The target was a DUF86-containing protein from Desulfofervidus auxilii, and its site was a mostly helical surface where a nonpolar patch lay among charged side chains.

Target sequence: MILKERIIKERVKELKEVIENLKEISQLSQDEFVSSYKHYWLAERGLQLAAEILFDIGNHILAGYYKISAKDYEDILDKLKEMKVISPNLRNRLLGLGGFRNILVHEYLIIDRNKIYDELKTGLIDFEDFIKETISWLKKVK

Starting nanobody (VHH) sequence: DVQLQESGGGLVQAGGSLRLSCAASGSISSISQLGWWRQAPGKEREFVARIWFDRVTVLADSVKGRFTISIDSAENTLALQMNRLKPEDTAVYYCFARRGREYWGQGTQVTVSS

Computed backbone of the complex, before any changes:
Amino acid sequence: MILKERIIKERVKELKEVIENLKEISQLSQDEFVSSYKHYWLAERGLQLAAEILFDIGNHILAGYYKISAKDYEDILDKLKEMKVISPNLRNRLLGLGGFRNILVHEYLIIDRNKIYDELKTGLIDFEDFIKETISWLKKVK
Amino acid sequence: DVQLQESGGGLVQAGGSLRLSCAASGSISSISQLGWWRQAPGKEREFVARIWFDRVTVLADSVKGRFTISIDSAENTLALQMNRLKPEDTAVYYCFARRGREYWGQGTQVTVSS
């Protein structure tokens, strides 16, 4: 399907919900977080889902609005910056997100729970900024 | 808070190699996002390399194939191996960590003479 504003808005809503849930988990102490699979498995899955939704939004924008077919995850980020959908600063903060998502999917046996906790404390703002900049872009293209 | 201290800078001839190290307060393996930036005189600080989760590396196009970023867990350091150095690589190199906020080292000078 070619770009519809409604699809992008639905994905943004889904991303917001995932981020809100991850924020609740981030309120736990580090000891509480690492001691229970109920917390770190949810965080790992939530971070994976957030990354996938971000790239899905990016692909919908590029394909539907600009007729661009990105080659890989990093190309999505590059093209979003080139088309001024996201700022250079945000693109820089997102560099490597595709590789990070691949770790969560393919290297789950060696995932360091302390690093996941650190990512909850550090990286959620990047997703929030992506939502903000996407909404701002949507207003401009109406 | 994270405290970072670089070492290993110096003067080297073009074509040579240099290895930078960055020591961190606390365990470096608990920090998910680490990297290197550099600043040449009169220029803005620029991205050089980043490593996520000890595995996902991103390198600036200008240093791909020449530089390698890695974590040495035994030494508790972040490393930047710089090979085939060019005069254009001359800069102050900064260790960088992101943990809630950004933390920077004091910088180490790398000078590549022709």

Numbering ran sequentially along each chain, without an antibody scheme. The binder's CDR2 covered the patch, including target L95, G96, F100 and I103. CDR1 met target K115, D118 and E119, while CDR3 reached target R93, D118, T122 and D126.

All structures and changes in binding were computational predictions, and none was checked by measurement. Each round was compared with the baseline, the best design up to that point.

## Round 1: V56P and R98K

V56P with R98K was predicted to impair binding severely. Binder V56 had rested on target G96, G99 and I103, and binder R98 had formed a salt bridge with target D126. The variant could not be placed reliably, so the cause stayed open: proline may have distorted CDR2, or lysine may have poorly replaced arginine's branched charged group.

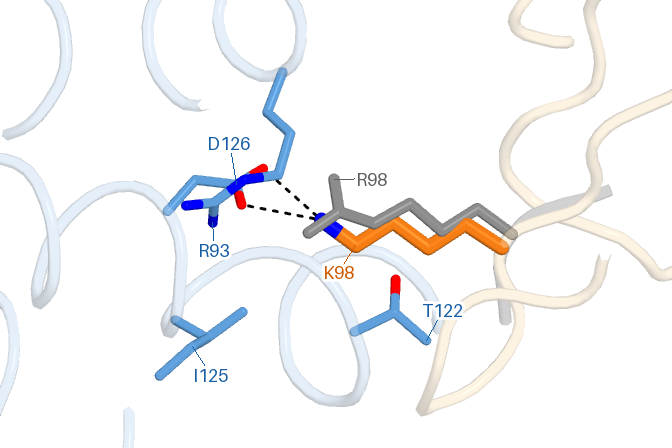
R98K near target R93, T122 and D126, with the old side chain gray, the new one orange and target residues blue. Only one of the repeated predictions is pictured each time, with dashes for its possible hydrogen bonds; some don't hold up in repeat predictions, and the text doesn't count them.

## Round 2: R99S

R99S was predicted to improve binding and entered the baseline. This CDR3 position traded a salt bridge with target D118 for a hydrogen bond, while binder S32 and R98 lost some packing. The contacts alone did not explain the gain, though a short serine may be less costly to hold still than a flexible arginine.

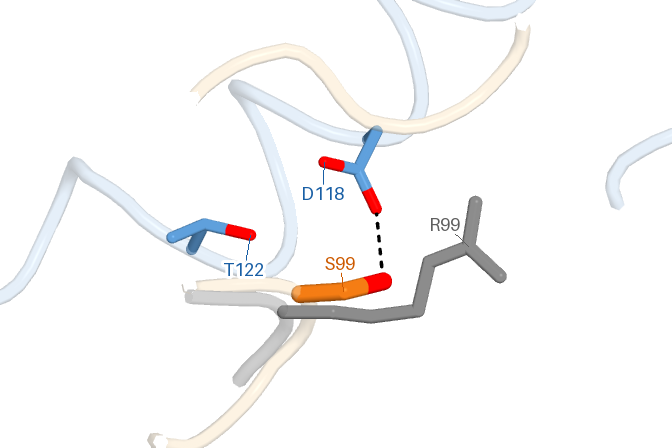
R99S beside target D118 and T122.

## Round 3: S30T and D54E

With S30T and D54E, predicted affinity was essentially unchanged, and neither was kept. Binder position 30 only grazed target N114, K115 and D118 with either residue. In CDR2, the longer glutamate preserved the salt bridge to target K115 and added packing there, without evident benefit.

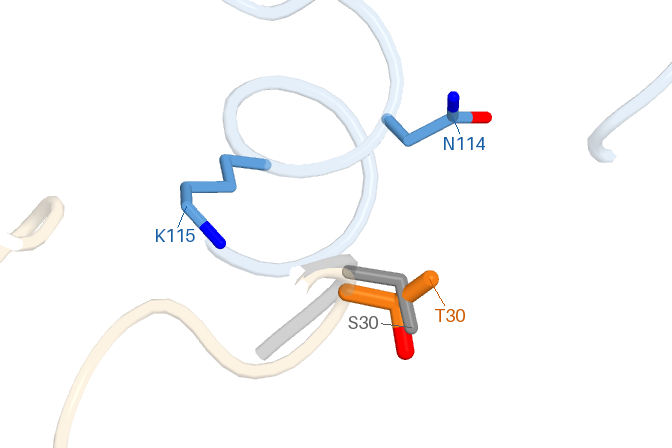
S30T near target N114 and K115.

## Round 4: S30R and W52F

Pairing S30R with W52F left predicted binding about level, so the baseline stood. Binder R30 gained hydrogen bonds to target Q30 and N114. The smaller ring at binder position 52 still met target G96 but no longer reached L97 or F100. A gain and a loss may have cancelled.

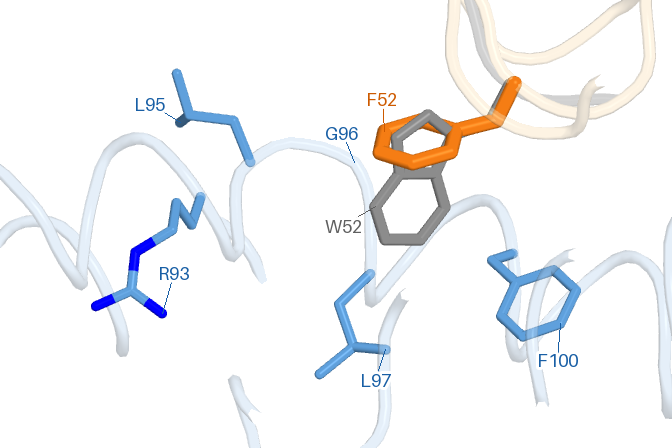
W52F beside target G96, L97 and F100.

## Round 5: R98Y

Predicted affinity was much lower with R98Y. Arginine had supplied a salt bridge to target D126 and a hydrogen bond to the backbone of target T122; tyrosine merely lay against target D118 and T122. Binder I31 and F53 also lost contacts. Arginine's polar bonds apparently outweighed any repulsion from nearby target R93.

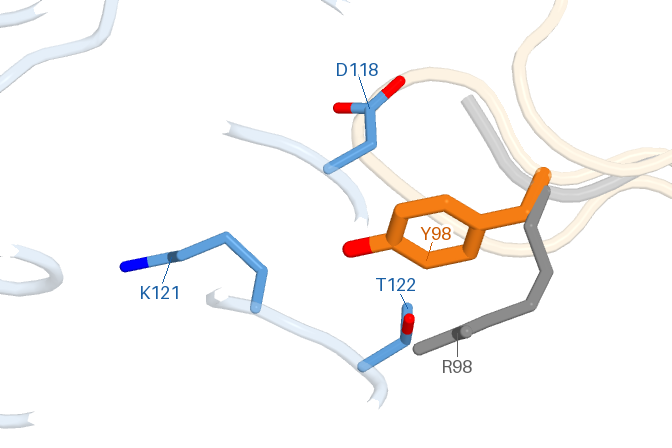
R98Y near target D118, K121 and T122, with the old binder overlaid on the new pose.

## Round 6: R55P and R98Q

Together, R55P and R98Q were predicted to diminish binding greatly. Binder R55 had stretched across target I103 and I110 and paired with E107, while binder R98 had paired with target D126. No dependable pose emerged. Removing both positive charges was a plausible cause, as was proline's constraint on the backbone.

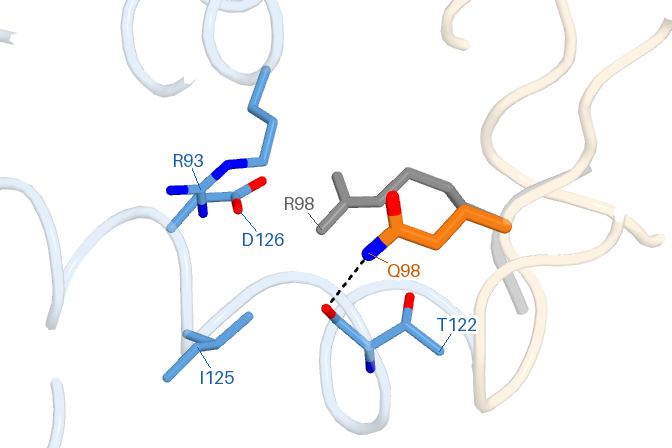
R98Q near target R93, T122 and D126.

## Round 7: W52R and F53M

W52R and F53M were predicted to boost binding, and both were carried forward. Binder W52 had covered target G96, L97 and F100. Arginine kept the contact with target G96, hydrogen-bonded to the L95 backbone and formed a salt bridge with E119. Binder M53 retained phenylalanine's packing against target F100, K115 and I116, exchanging E119 for I103.

The pair plausibly suited the patch's border, offering a positive charge to the acid and a flexible nonpolar chain to the hydrophobic residues. Their separate contributions were unknown.

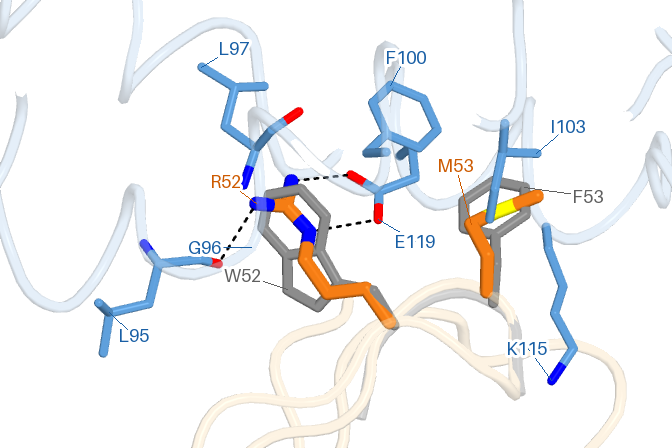
W52R and F53M among target L95, G96, F100, I103 and E119.

## Round 8: L34V

L34V made no appreciable difference to predicted affinity and was dropped. Neither side chain at this CDR1 position touched the target consistently, although binder I31 lost its backbone hydrogen bond to target K115.

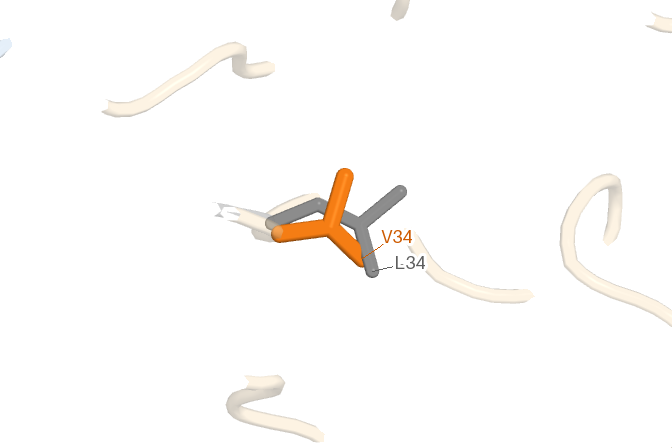
L34V, with no target residue close enough to draw.

## Round 9: I31P and R50D

A large fall in predicted affinity followed I31P and R50D. Proline kept the backbone hydrogen bond to target K115. Binder R50 had hydrogen-bonded to the backbone of target N92 and R93, whereas aspartate sat against L95, probably a poor setting for a negative charge. Binder S32 and Q33 also lost their hydrogen bonds to target E119. Either substitution could have been responsible.

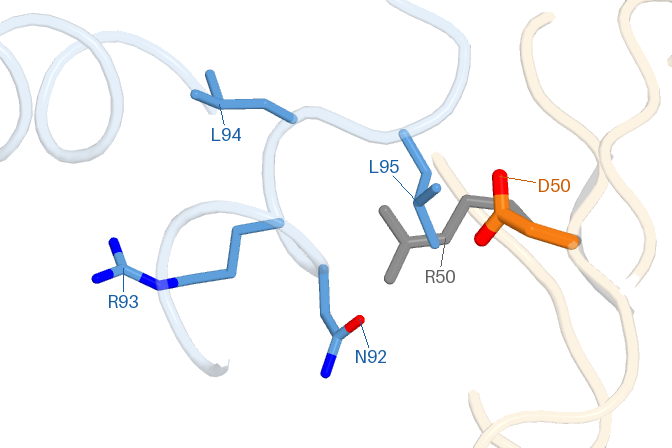
R50D beside target N92, R93 and L95.

## Round 10: R50G and S99L

R50G plus S99L was predicted to impair binding. Glycine gave up the bonds to the backbone of target N92 and R93, and leucine lacked the hydroxyl that had bonded to target D118. Neither new residue made steady contact, and binder Q33 let go of target E119. New packing by binder W37 and V58 apparently did not compensate.

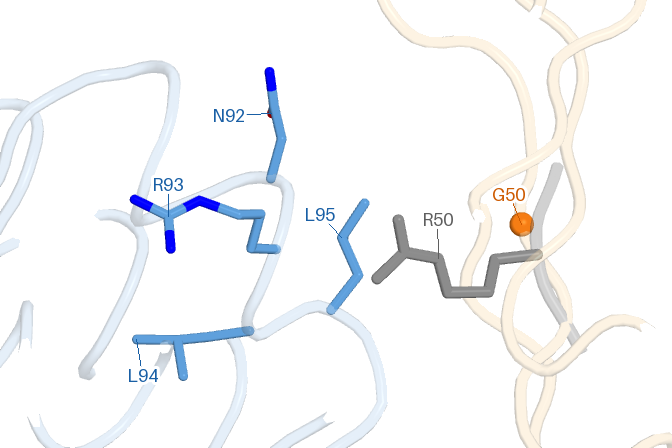
R50G beside target N92, R93 and L95.

## Round 11: Q33N and R52N

For Q33N with R52N, predicted affinity was far lower. Both original residues had engaged target E119, glutamine through a hydrogen bond and arginine through a salt bridge. Two short, neutral asparagines may have failed to reach it, but no trustworthy pose was available to show this.

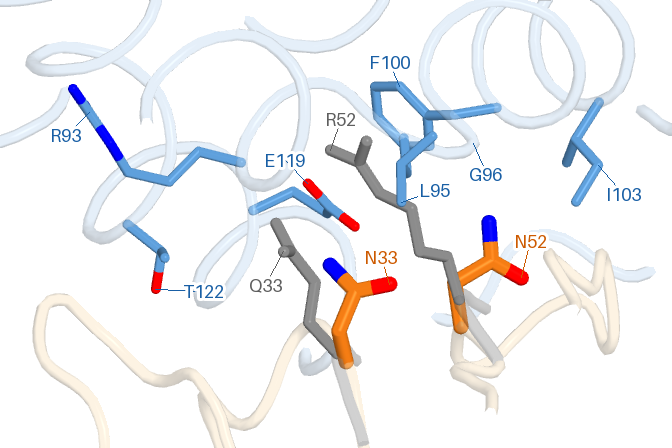
Q33N and R52N overlaid on the earlier pose, near target L95, G96 and E119.

## Round 12: S32P and S99T

The combination of S32P and S99T was predicted to diminish binding sharply. Binder S32 had hydrogen-bonded to target E119 and, through its backbone, to target D118, which binder S99 also held. The variant's placement was uncertain. Proline lacks a backbone NH and may have disrupted this network, though threonine's added methyl could also have interfered.

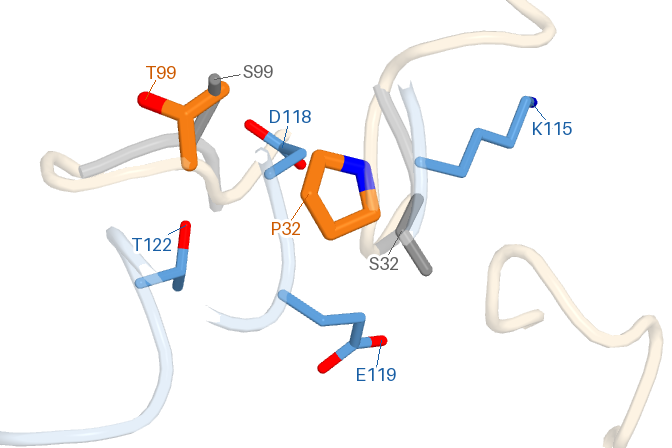
S32P and S99T overlaid on the earlier pose, near target D118 and E119.

## Round 13: S30T and R50F

Predicted affinity was higher with S30T and R50F, and both joined the baseline. Binder T30 stayed at the fringe of the interface. Binder F50 replaced arginine's bonds to the target backbone with packing on target L95, and binder R52 gained packing against target L97 and E119. An aromatic ring against leucine offered a plausible explanation, although neither substitution was tested alone.

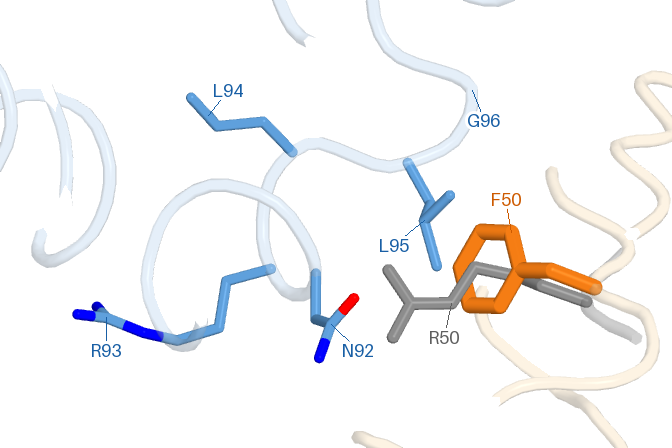
R50F beside target N92, R93 and L95.

## Round 14: S29R and S32T

S29R and S32T were predicted to impair binding heavily. Binder position 29, previously in only faint contact, gained hydrogen bonds to target Q30 and K115. However, binder T32 leaned on target D118 without serine's bonds to D118 and E119, and binder Q33 lost its bond to target E119. The new peripheral contacts seemingly could not offset disruption around these acids.

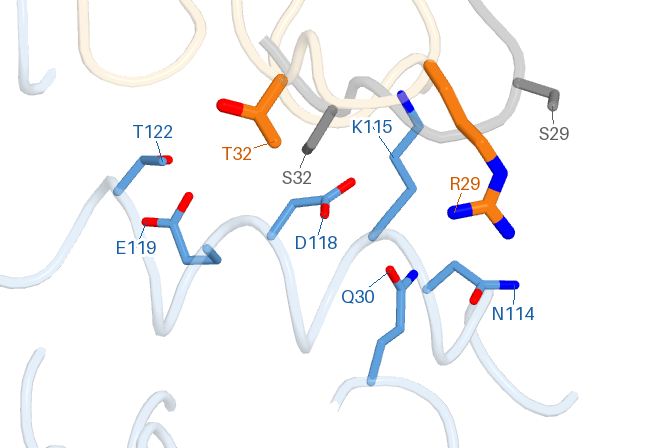
S29R and S32T near target Q30, K115, D118 and E119.

## Round 15: M53H and S99P

M53H with S99P gave much lower predicted affinity. Histidine hydrogen-bonded to target E119 but lacked methionine's contacts with target I103 and I116, and proline lost the bond to target D118. The binder shifted, and its S32 came away from both acids. Poorer nonpolar packing, a stiffened CDR3 or both may have been responsible.

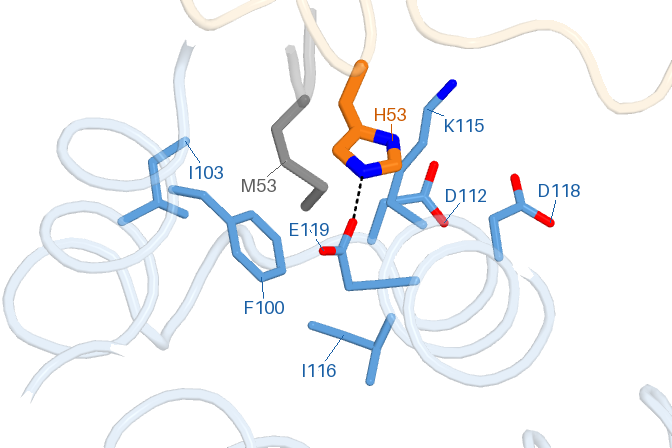
M53H among target F100, I103, K115, I116 and E119.

## Round 16: D54S and V58A

Predicted binding held steady with D54S and V58A, which were not retained. Serine replaced the salt bridge to target K115 with a hydrogen bond and removed a negative charge near target D112. Alanine surrendered most of valine's contact with target E74 and L95. Reduced repulsion and new contacts from binder S29 and R52 may have balanced the losses.

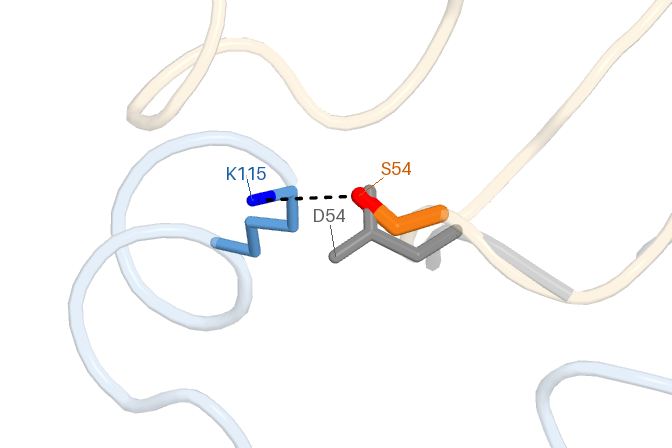
D54S beside target K115.

## Round 17: S29T

S29T was predicted to leave binding much as it was, and the baseline remained. Serine had only brushed target D112 and K115. Threonine made a backbone hydrogen bond to target K115, which apparently added little at this edge of the site.

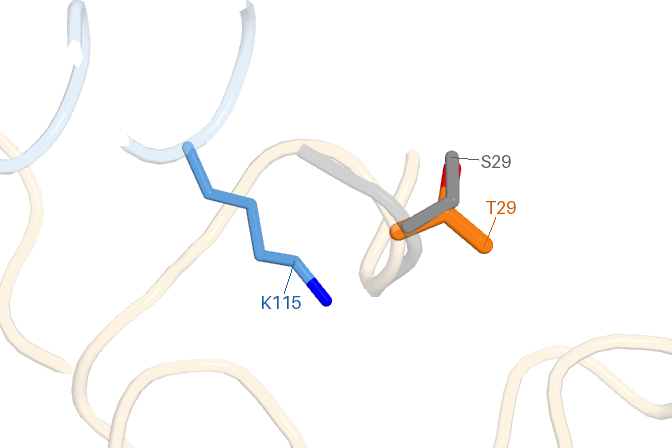
S29T beside target K115.

## Round 18: S32A

With S32A, predicted affinity stayed about the same, so serine was kept. Alanine lost the side-chain hydrogen bond to target E119, but preserved the backbone bond to target D118 and packed against both. This suggested that small size and backbone geometry mattered more here than the hydroxyl.

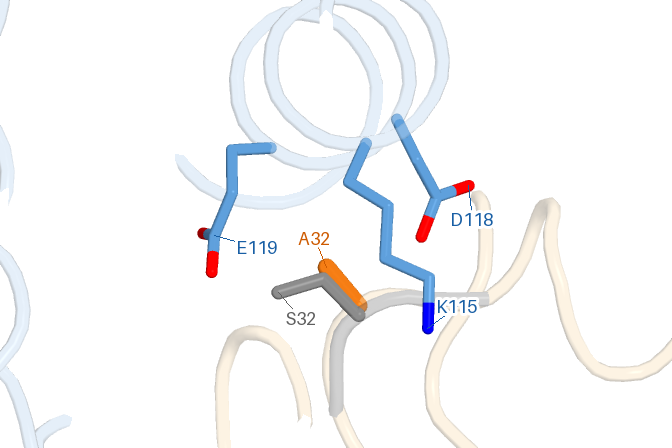
S32A near target K115, D118 and E119.

## Final design

The best design came from round 13 and carried S30T, R50F, W52R, F53M and R99S. Its predicted affinity was far higher than that of the starting nanobody, and its interface was modelled with confidence.

Final sequence: DVQLQESGGGLVQAGGSLRLSCAASGSISTISQLGWWRQAPGKEREFVAFIRMDRVTVLADSVKGRFTISIDSAENTLALQMNRLKPEDTAVYYCFARSGREYWGQGTQVTVSS

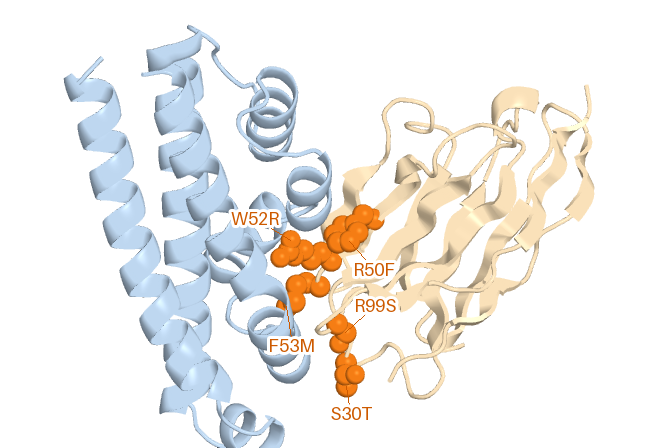
The final complex, with the target pale blue, the binder pale orange and side chains that differ from the start as orange spheres.

## What the predictions favored

In CDR2, the predictions favored nonpolar packing bordered by complementary charges. Binder F50 lay on target L95, flexible binder M53 covered target F100, I103 and I116, and compact binder V56 sat over target G96 and G99. Binder arginines at 52 and 55, with another at 98 in CDR3, paired with target E119, E107 and D126, respectively. The evidence for R98 was the most direct.

Around target D118 and E119, the favored binder had serine or alanine at 32, glutamine at 33 and serine at 99. Binder positions 30, 34, 54 and 58 tolerated the changes tried, and 29 accepted threonine.

The predictions argued against replacing binder R98 or loosening the network around target D118 and E119. They also disfavored designs with aspartate or glycine at binder position 50, histidine at 53, or a new proline in the binding loops, although each of these was tried only alongside another substitution.